The binder covers a mostly helical surface of an XRE family transcriptional regulator from Caldicellulosiruptor, where exposed aromatic side chains lie beside a loop and a basic patch. It is an 82-residue minibinder that meets this surface with two helices. All structures and outcomes here are computed predictions about the interface, not measurements.

Target sequence: MVGKKLRELRIQKRLSQQQLAKIAGVPQSTIWYIESENRNPTIKTMKRLATALGVSIEEFLDSETKEMITNGSQKND

Starting binder: DEDEEEDENSEETREILSEVKEIEEFLDKQFKKLKKIYKKVKKSSSSSKESKKILKIIKSILDILFGALNSLMDIEDILEEA

Backbone model:
């Protein structure tokens, strides 16, 4: 989910959670919780993180998540 | 608008923004303290029902704090845009 992608992108940029928090203007605990507990950030938080990492918000969505969003709205199972 | 962006220098808005950021930092510190408690309970964790119940309660509080931090950031975004 978003947490795994966030961790991958952060590590690729060689940033600690604290460093990313400072750049993005988000609390470090928010980043930790997203990465460790696989919690989805708000869209506004995602925008802050994406800007800090130099990527689009779409890079936080893995292909499985994008497929679930598209297919989940059509089918309950 | 461009002229309205200069209104971001309003003294009242800056004071409110500063106080919101102070609350955000305070909650971030409390989140970190609860995370340490969570780890201590988990490290000393037997499979006791009491330990599992405590972990679930702390996790519920962490979820609430996560939401509160998100809401404070929303207020910051509104104030910075105004």
């Amino acid at each position: 989910m978003v947490g795994k992608k966030l961790r991958e992108l952060r590590i690729q940029k060689r940033l600690s959670q604290q460093q990313l928090a400072k750049i993005a203007g988000v609390p470090q605990s928010t980043i930790w919780y997203i990465e460790s507990e696989n919690r989805n950030p708000t869209i506004k938080t995602m925008k802050r993180l994406a800007t800090a990492l130099g990527v689009s918000i779409e890079e936080f969505l893995d292909s499985e998540t994008k497929e679930m969003i598209t297919n989940g709205s059509q089918k309950n199972d | 608008d461009e002229d309205e962006e200069e209104d971001e220098n309003s003294e009242e808005t800056r004071e409110i923004l500063s106080e919101v950021k102070e609350i955000e930092e305070f909650l971030d510190k409390q989140f970190k303290k609860l995370k340490k408690i969570y780890k201590k309970v988990k490290k000393s964790s037997s499979s006791s029902k009491e330990s599992k119940k405590i972990l679930k309660i702390i996790k519920s509080i962490l979820d609430i704090l996560f939401g509160a931090l998100n809401s404070l950031m929303d207020i910051e975004d509104i104030l910075e845009e105004a």

Replacements always refer to the binder. Each variant is built on, and compared with, the parent sequence, meaning the best design so far.

## Variant 1

In which direction does K35I+N70Q+M73K+D77N shift affinity?

Prediction: Sharply downward. No reliable complex emerges, so only the old contacts offer clues. Binder M73 lies against target V26, P27, T45 and R48, while binder D77 pairs with that arginine. Adding a positive charge and removing a negative one here is plausibly costly.

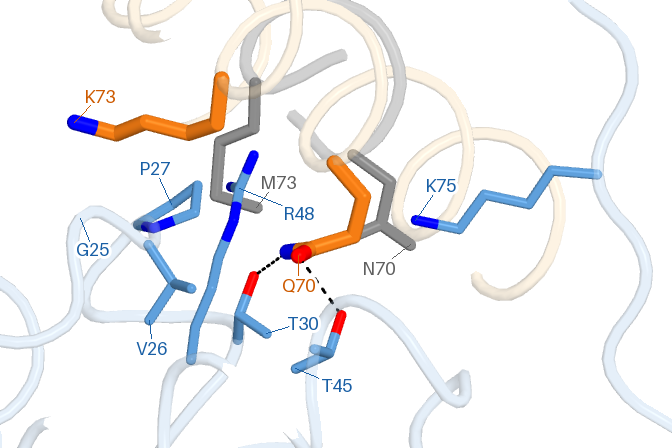
M73K and N70Q near target P27, T45 and R48, with old side chains gray, new ones orange and target residues blue. Only one of the repeated predictions is pictured each time, with dashes for its possible hydrogen bonds; the text follows the consensus of the predictions, so the two can differ.

## Variant 2

Does N70E reduce affinity?

Prediction: No, it raises it. On the second helix, N70 simply rests against target T42. Glutamate keeps that contact and hydrogen bonds to the target's T42 backbone and its T42 and T45 side chains. Its longer reach and carboxylate apparently suit these donors, outweighing the lost contact of binder M73 with target T45. N70E is carried forward.

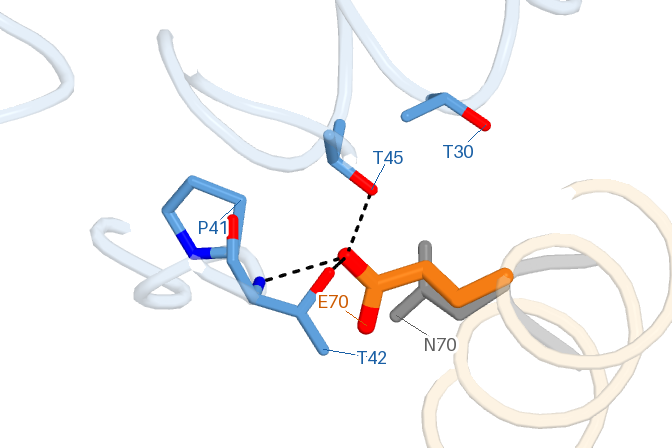
N70E beside target P41, T42 and T45.

## Variant 3

Which way does affinity move with M73L+D74E?

Prediction: Far downward. The binder cannot be placed with confidence. In the parent sequence, D74 only grazes target K44, whereas M73 fits against target V26, P27 and R48. Branched leucine may fit there less well than flexible methionine, though neither replacement is tested alone.

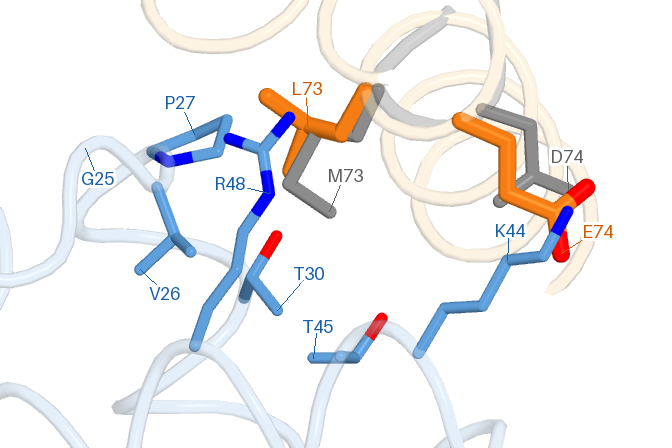
M73L and D74E laid onto the parent's pose, near target V26, P27, K44 and R48.

## Variant 4

Is D63N+D77G a downgrade from the parent sequence?

Prediction: Yes, a large one. Binder D63 and D77 form salt bridges with target R39 and R48, respectively. Both charges disappear, and glycine may also loosen the helix, but there is no dependable pose to check this against.

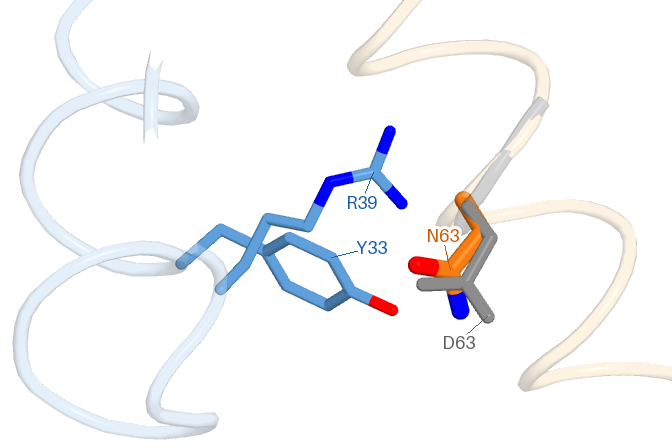
D63N laid onto the parent's pose, beside target Y33 and R39.

## Variant 5

How does E24Y+F31Y+D63H+M73Y shift affinity?

Prediction: Steeply downward. The new contacts are uncertain. Binder F31 normally nestles against target S29, W32 and Y33, where an added hydroxyl may be unwelcome. Crowding at binder position 73 and removal of the acid facing target R39 are other possible causes.

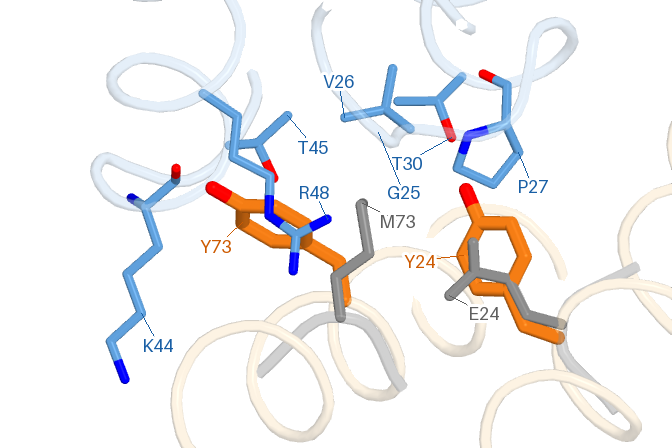
M73Y and E24Y laid onto the parent's pose, near target V26, P27 and R48.

## Variant 6

Does F31V+D63F+M73D+D77L weaken binding?

Prediction: Yes, greatly. No convincing bound arrangement is found. The replacements strip nonpolar surface from binder positions 31 and 73 and remove acids that pair with target R39 and R48, probably harming both packing and charge matching.

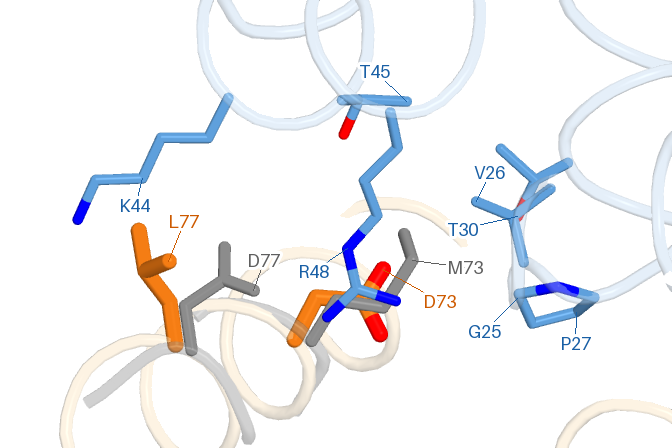
M73D and D77L laid onto the parent's pose, near target P27, K44 and R48.

## Variant 7

Where does affinity go with D28A+K35E+K59E+E76D?

Prediction: Downward. On the first helix, A28 still touches target P27 but cannot reproduce aspartate's hydrogen bonds to target S29. Binder E35 stays against target W32, while K59E and E76D give up salt bridges to target E37 and R48. These polar losses probably share the blame.

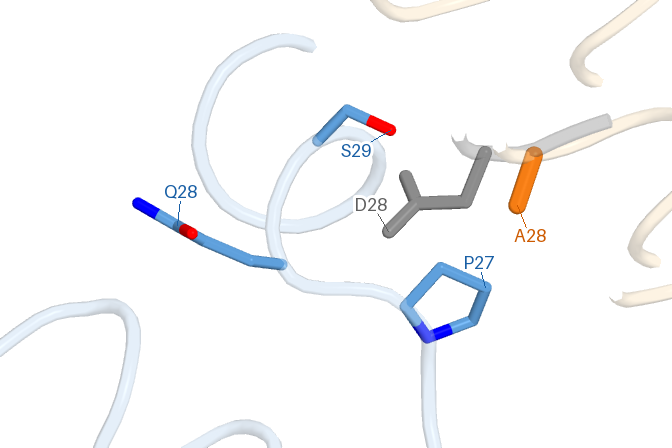
D28A beside target P27, Q28 and S29.

## Variant 8

Should K32F+Y38R+D74E+E80K count as a downgrade?

Prediction: No, an upgrade. Binder F32 trades lysine's hydrogen bond to target Q28 for broader packing across target Q28, S29 and W32. Binder R38 and E74, at positions with little or no previous contact, form salt bridges to target E37 and K44. Together these gains seem to outweigh placing binder K80 near the like charge of target R48. All four replacements are kept.

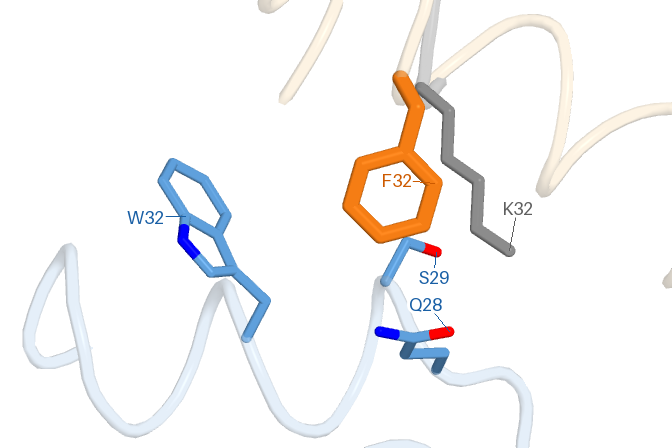
K32F beside target Q28, S29 and W32.

## Variant 9

In which direction does K35H+A82Q shift affinity?

Prediction: Upward. Binder H35 lies against target W32, as lysine does, and terminal position 82 has no lasting contact either way. Binder E24 also regains a contact with target P27. A ring may suit the tryptophan better, but the contacts do not settle the cause. Both replacements join the parent sequence.

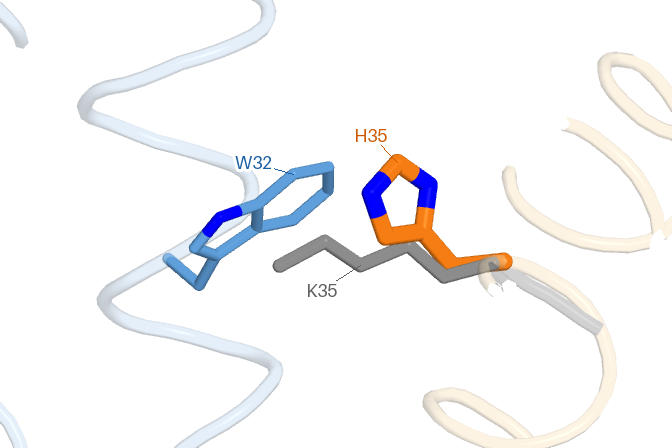
K35H beside target W32.

## Variant 10

Does E19I+L65I reduce affinity?

Prediction: No, it stays about the same. Neither helical position engages the target steadily, before or after, which probably explains the indifference. The parent sequence is retained.

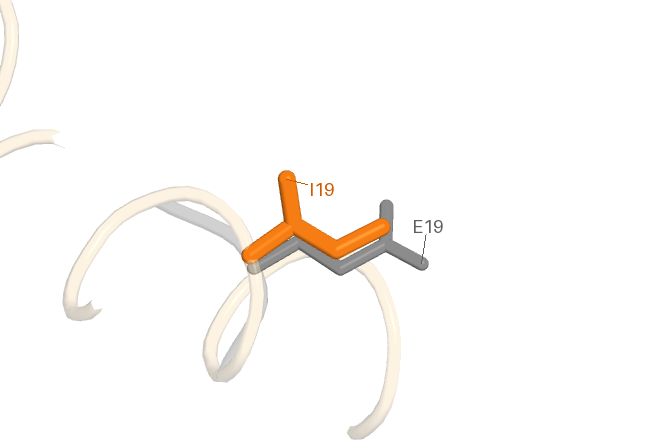
E19I, with no target residue near enough to draw.

## Variant 11

Which way does affinity move with E24L+F32Q+D63A+M73Y?

Prediction: Sharply downward. Without a trustworthy pose, the reasons are inferred. The binder gives up a ring against target W32 and the aspartate linking target Y33 and R39, and it presents a bulky tyrosine where methionine fits beside target V26 and P27.

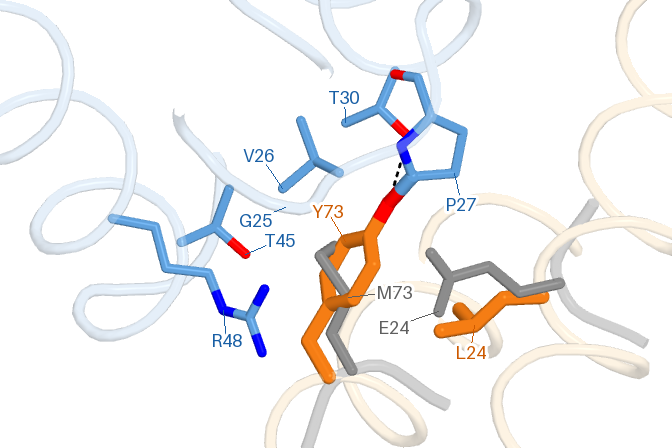
M73Y and E24L near target V26, P27 and R48.

## Variant 12

Is R38K+E76R a step down from the parent sequence?

Prediction: Yes, a downgrade. Binder K38 keeps the positive charge but not arginine's salt bridge to target E37. Binder R76 gains a hydrogen bond to the backbone of target G25, yet turns attraction to target R48 into likely repulsion. The bridge from binder D63 to target R39 also disappears.

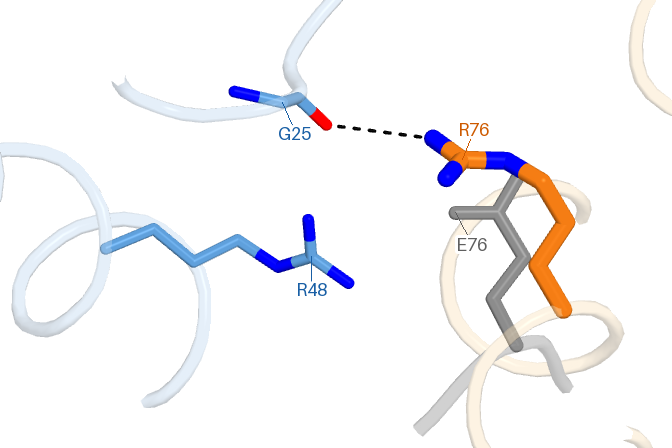
E76R beside target G25 and R48.

## Variant 13

How does E24Y+F31L+L69E+D77Y shift affinity?

Prediction: Far downward. Binder L31 reaches target S29 but loses phenylalanine's packing with target W32 and Y33. Binder Y77 leans on target K44 instead of pairing with target R48. New hydrogen bonds from binder E69 to target S29 and T30 apparently cannot compensate, perhaps because partly burying a charge has its own cost.

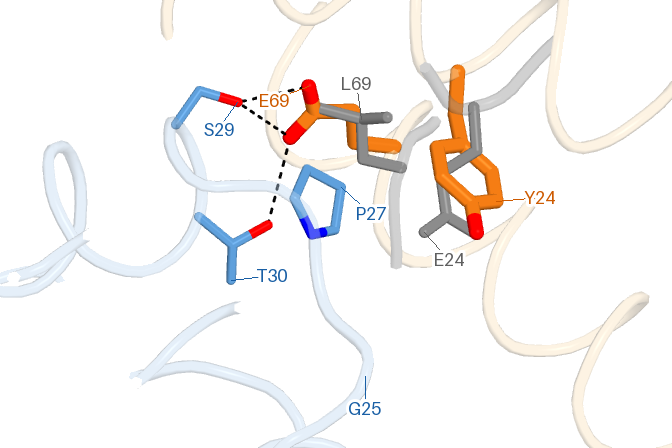
L69E and E24Y near target P27, S29 and T30.

## Variant 14

Does L69F weaken binding?

Prediction: Yes, it does. Either side chain touches target P27, so the ring gains no new partner. Elsewhere, binder R38 loses its bridge to target E37, and binder E24 and E70 lose packing with target P27 and P41. The extra bulk may nudge the helices out of position.

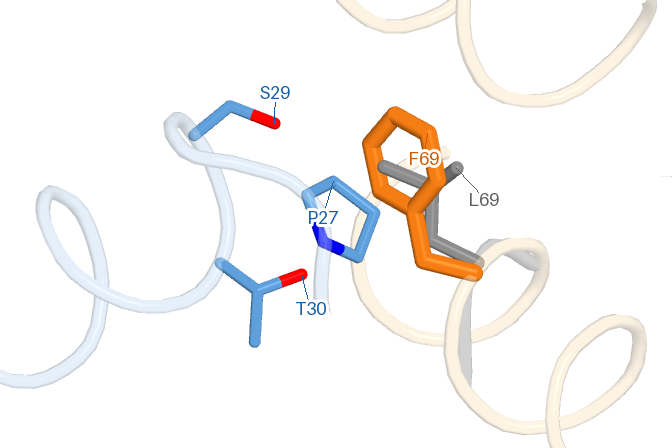
L69F beside target P27, S29 and T30.

## Variant 15

Where does affinity go with L62V+D63E+M73L+D77Y?

Prediction: Steeply downward. Binder V62 and E63 preserve the contacts at their positions, and L73 still meets target V26 and P27. Target R48, however, loses packing and a backbone hydrogen bond from binder position 73, along with the salt bridge from position 77. That site is the likeliest source of the drop.

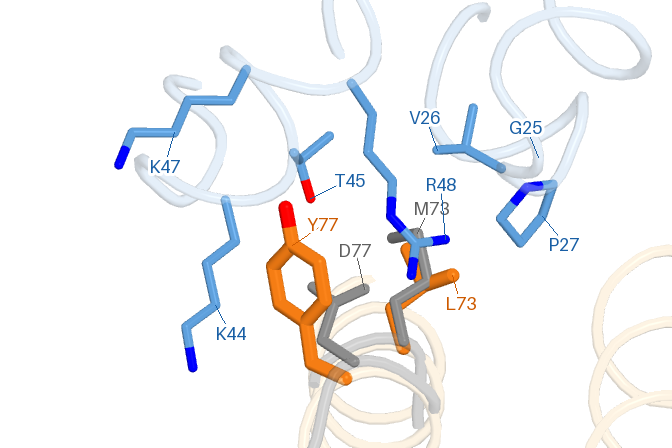
M73L and D77Y near target V26, P27, K44 and R48.

## Variant 16

Should E24L be considered a downgrade?

Prediction: No, essentially a lateral move. Glutamate rests on target P27, while leucine only brushes it, suggesting that this contact contributes little. The replacement is not kept.

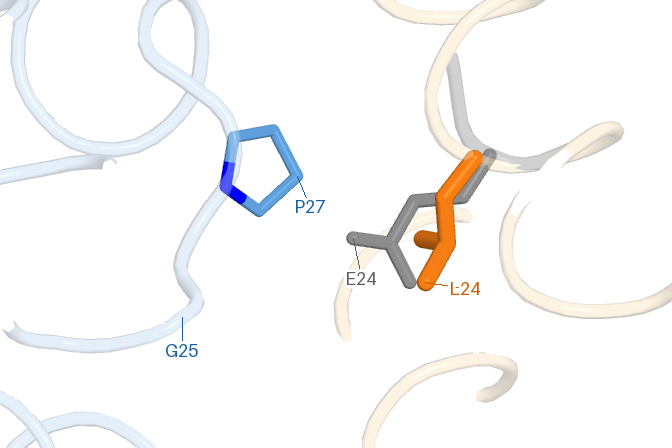
E24L beside target G25 and P27.

## Variant 17

In which direction does F32E+D63N shift affinity?

Prediction: Strongly downward. Binder E32 loses target W32 and scarcely reaches target Q28 and S29. Binder N63 hydrogen bonds to target Y33 and R39 but, being neutral, forms no salt bridge. Lost packing and lost charge may both matter.

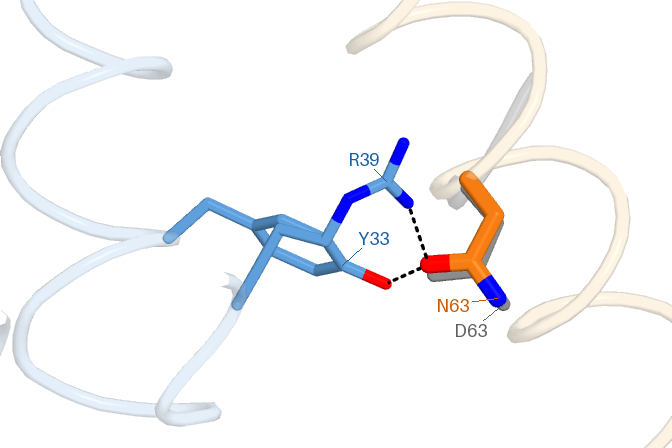
D63N beside target Y33 and R39.

## What the target wants

The best design is variant 9, which carries K32F+K35H+Y38R+N70E+D74E+E80K+A82Q and is predicted to bind far better than the start.

Final sequence: DEDEEEDENSEETREILSEVKEIEEFLDKQFFKLHKIRKKVKKSSSSSKESKKILKIIKSILDILFGALESLMEIEDILKEQ

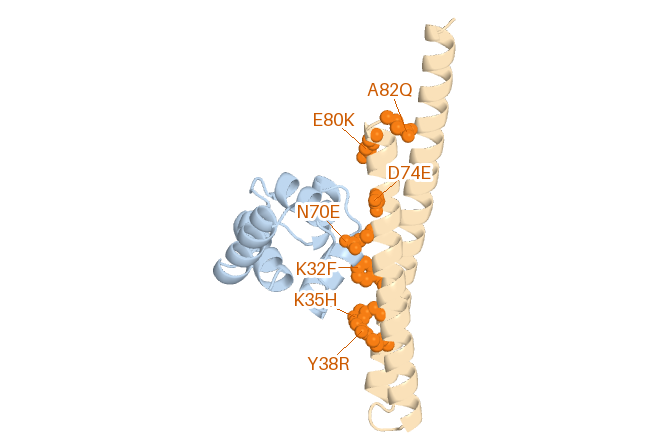
The final complex, with the target pale blue, the binder pale orange and side chains that differ from the start as orange spheres.

On the binder's first helix, the predictions favor rings at 31, 32 and 35 around target W32, aspartate at 28 for target S29, and arginine at 38 for target E37. On the second, they favor leucine at 69 and methionine at 73 against target P27. Binder L62 and F66 cover target Y33, although F66 is never varied.

They also favor acids along the second helix: D63 for target Y33 and R39, E70 for target T42 and T45, E74 for target K44, and E76 and D77 for target R48. Only N70E is isolated as a gain; most other preferences rest on combined replacements.

The modelled results argue against removing or reversing those acidic charges, shrinking the aromatic cluster, enlarging binder position 69 or replacing M73. Binder positions 19, 24 and 65 appear more tolerant.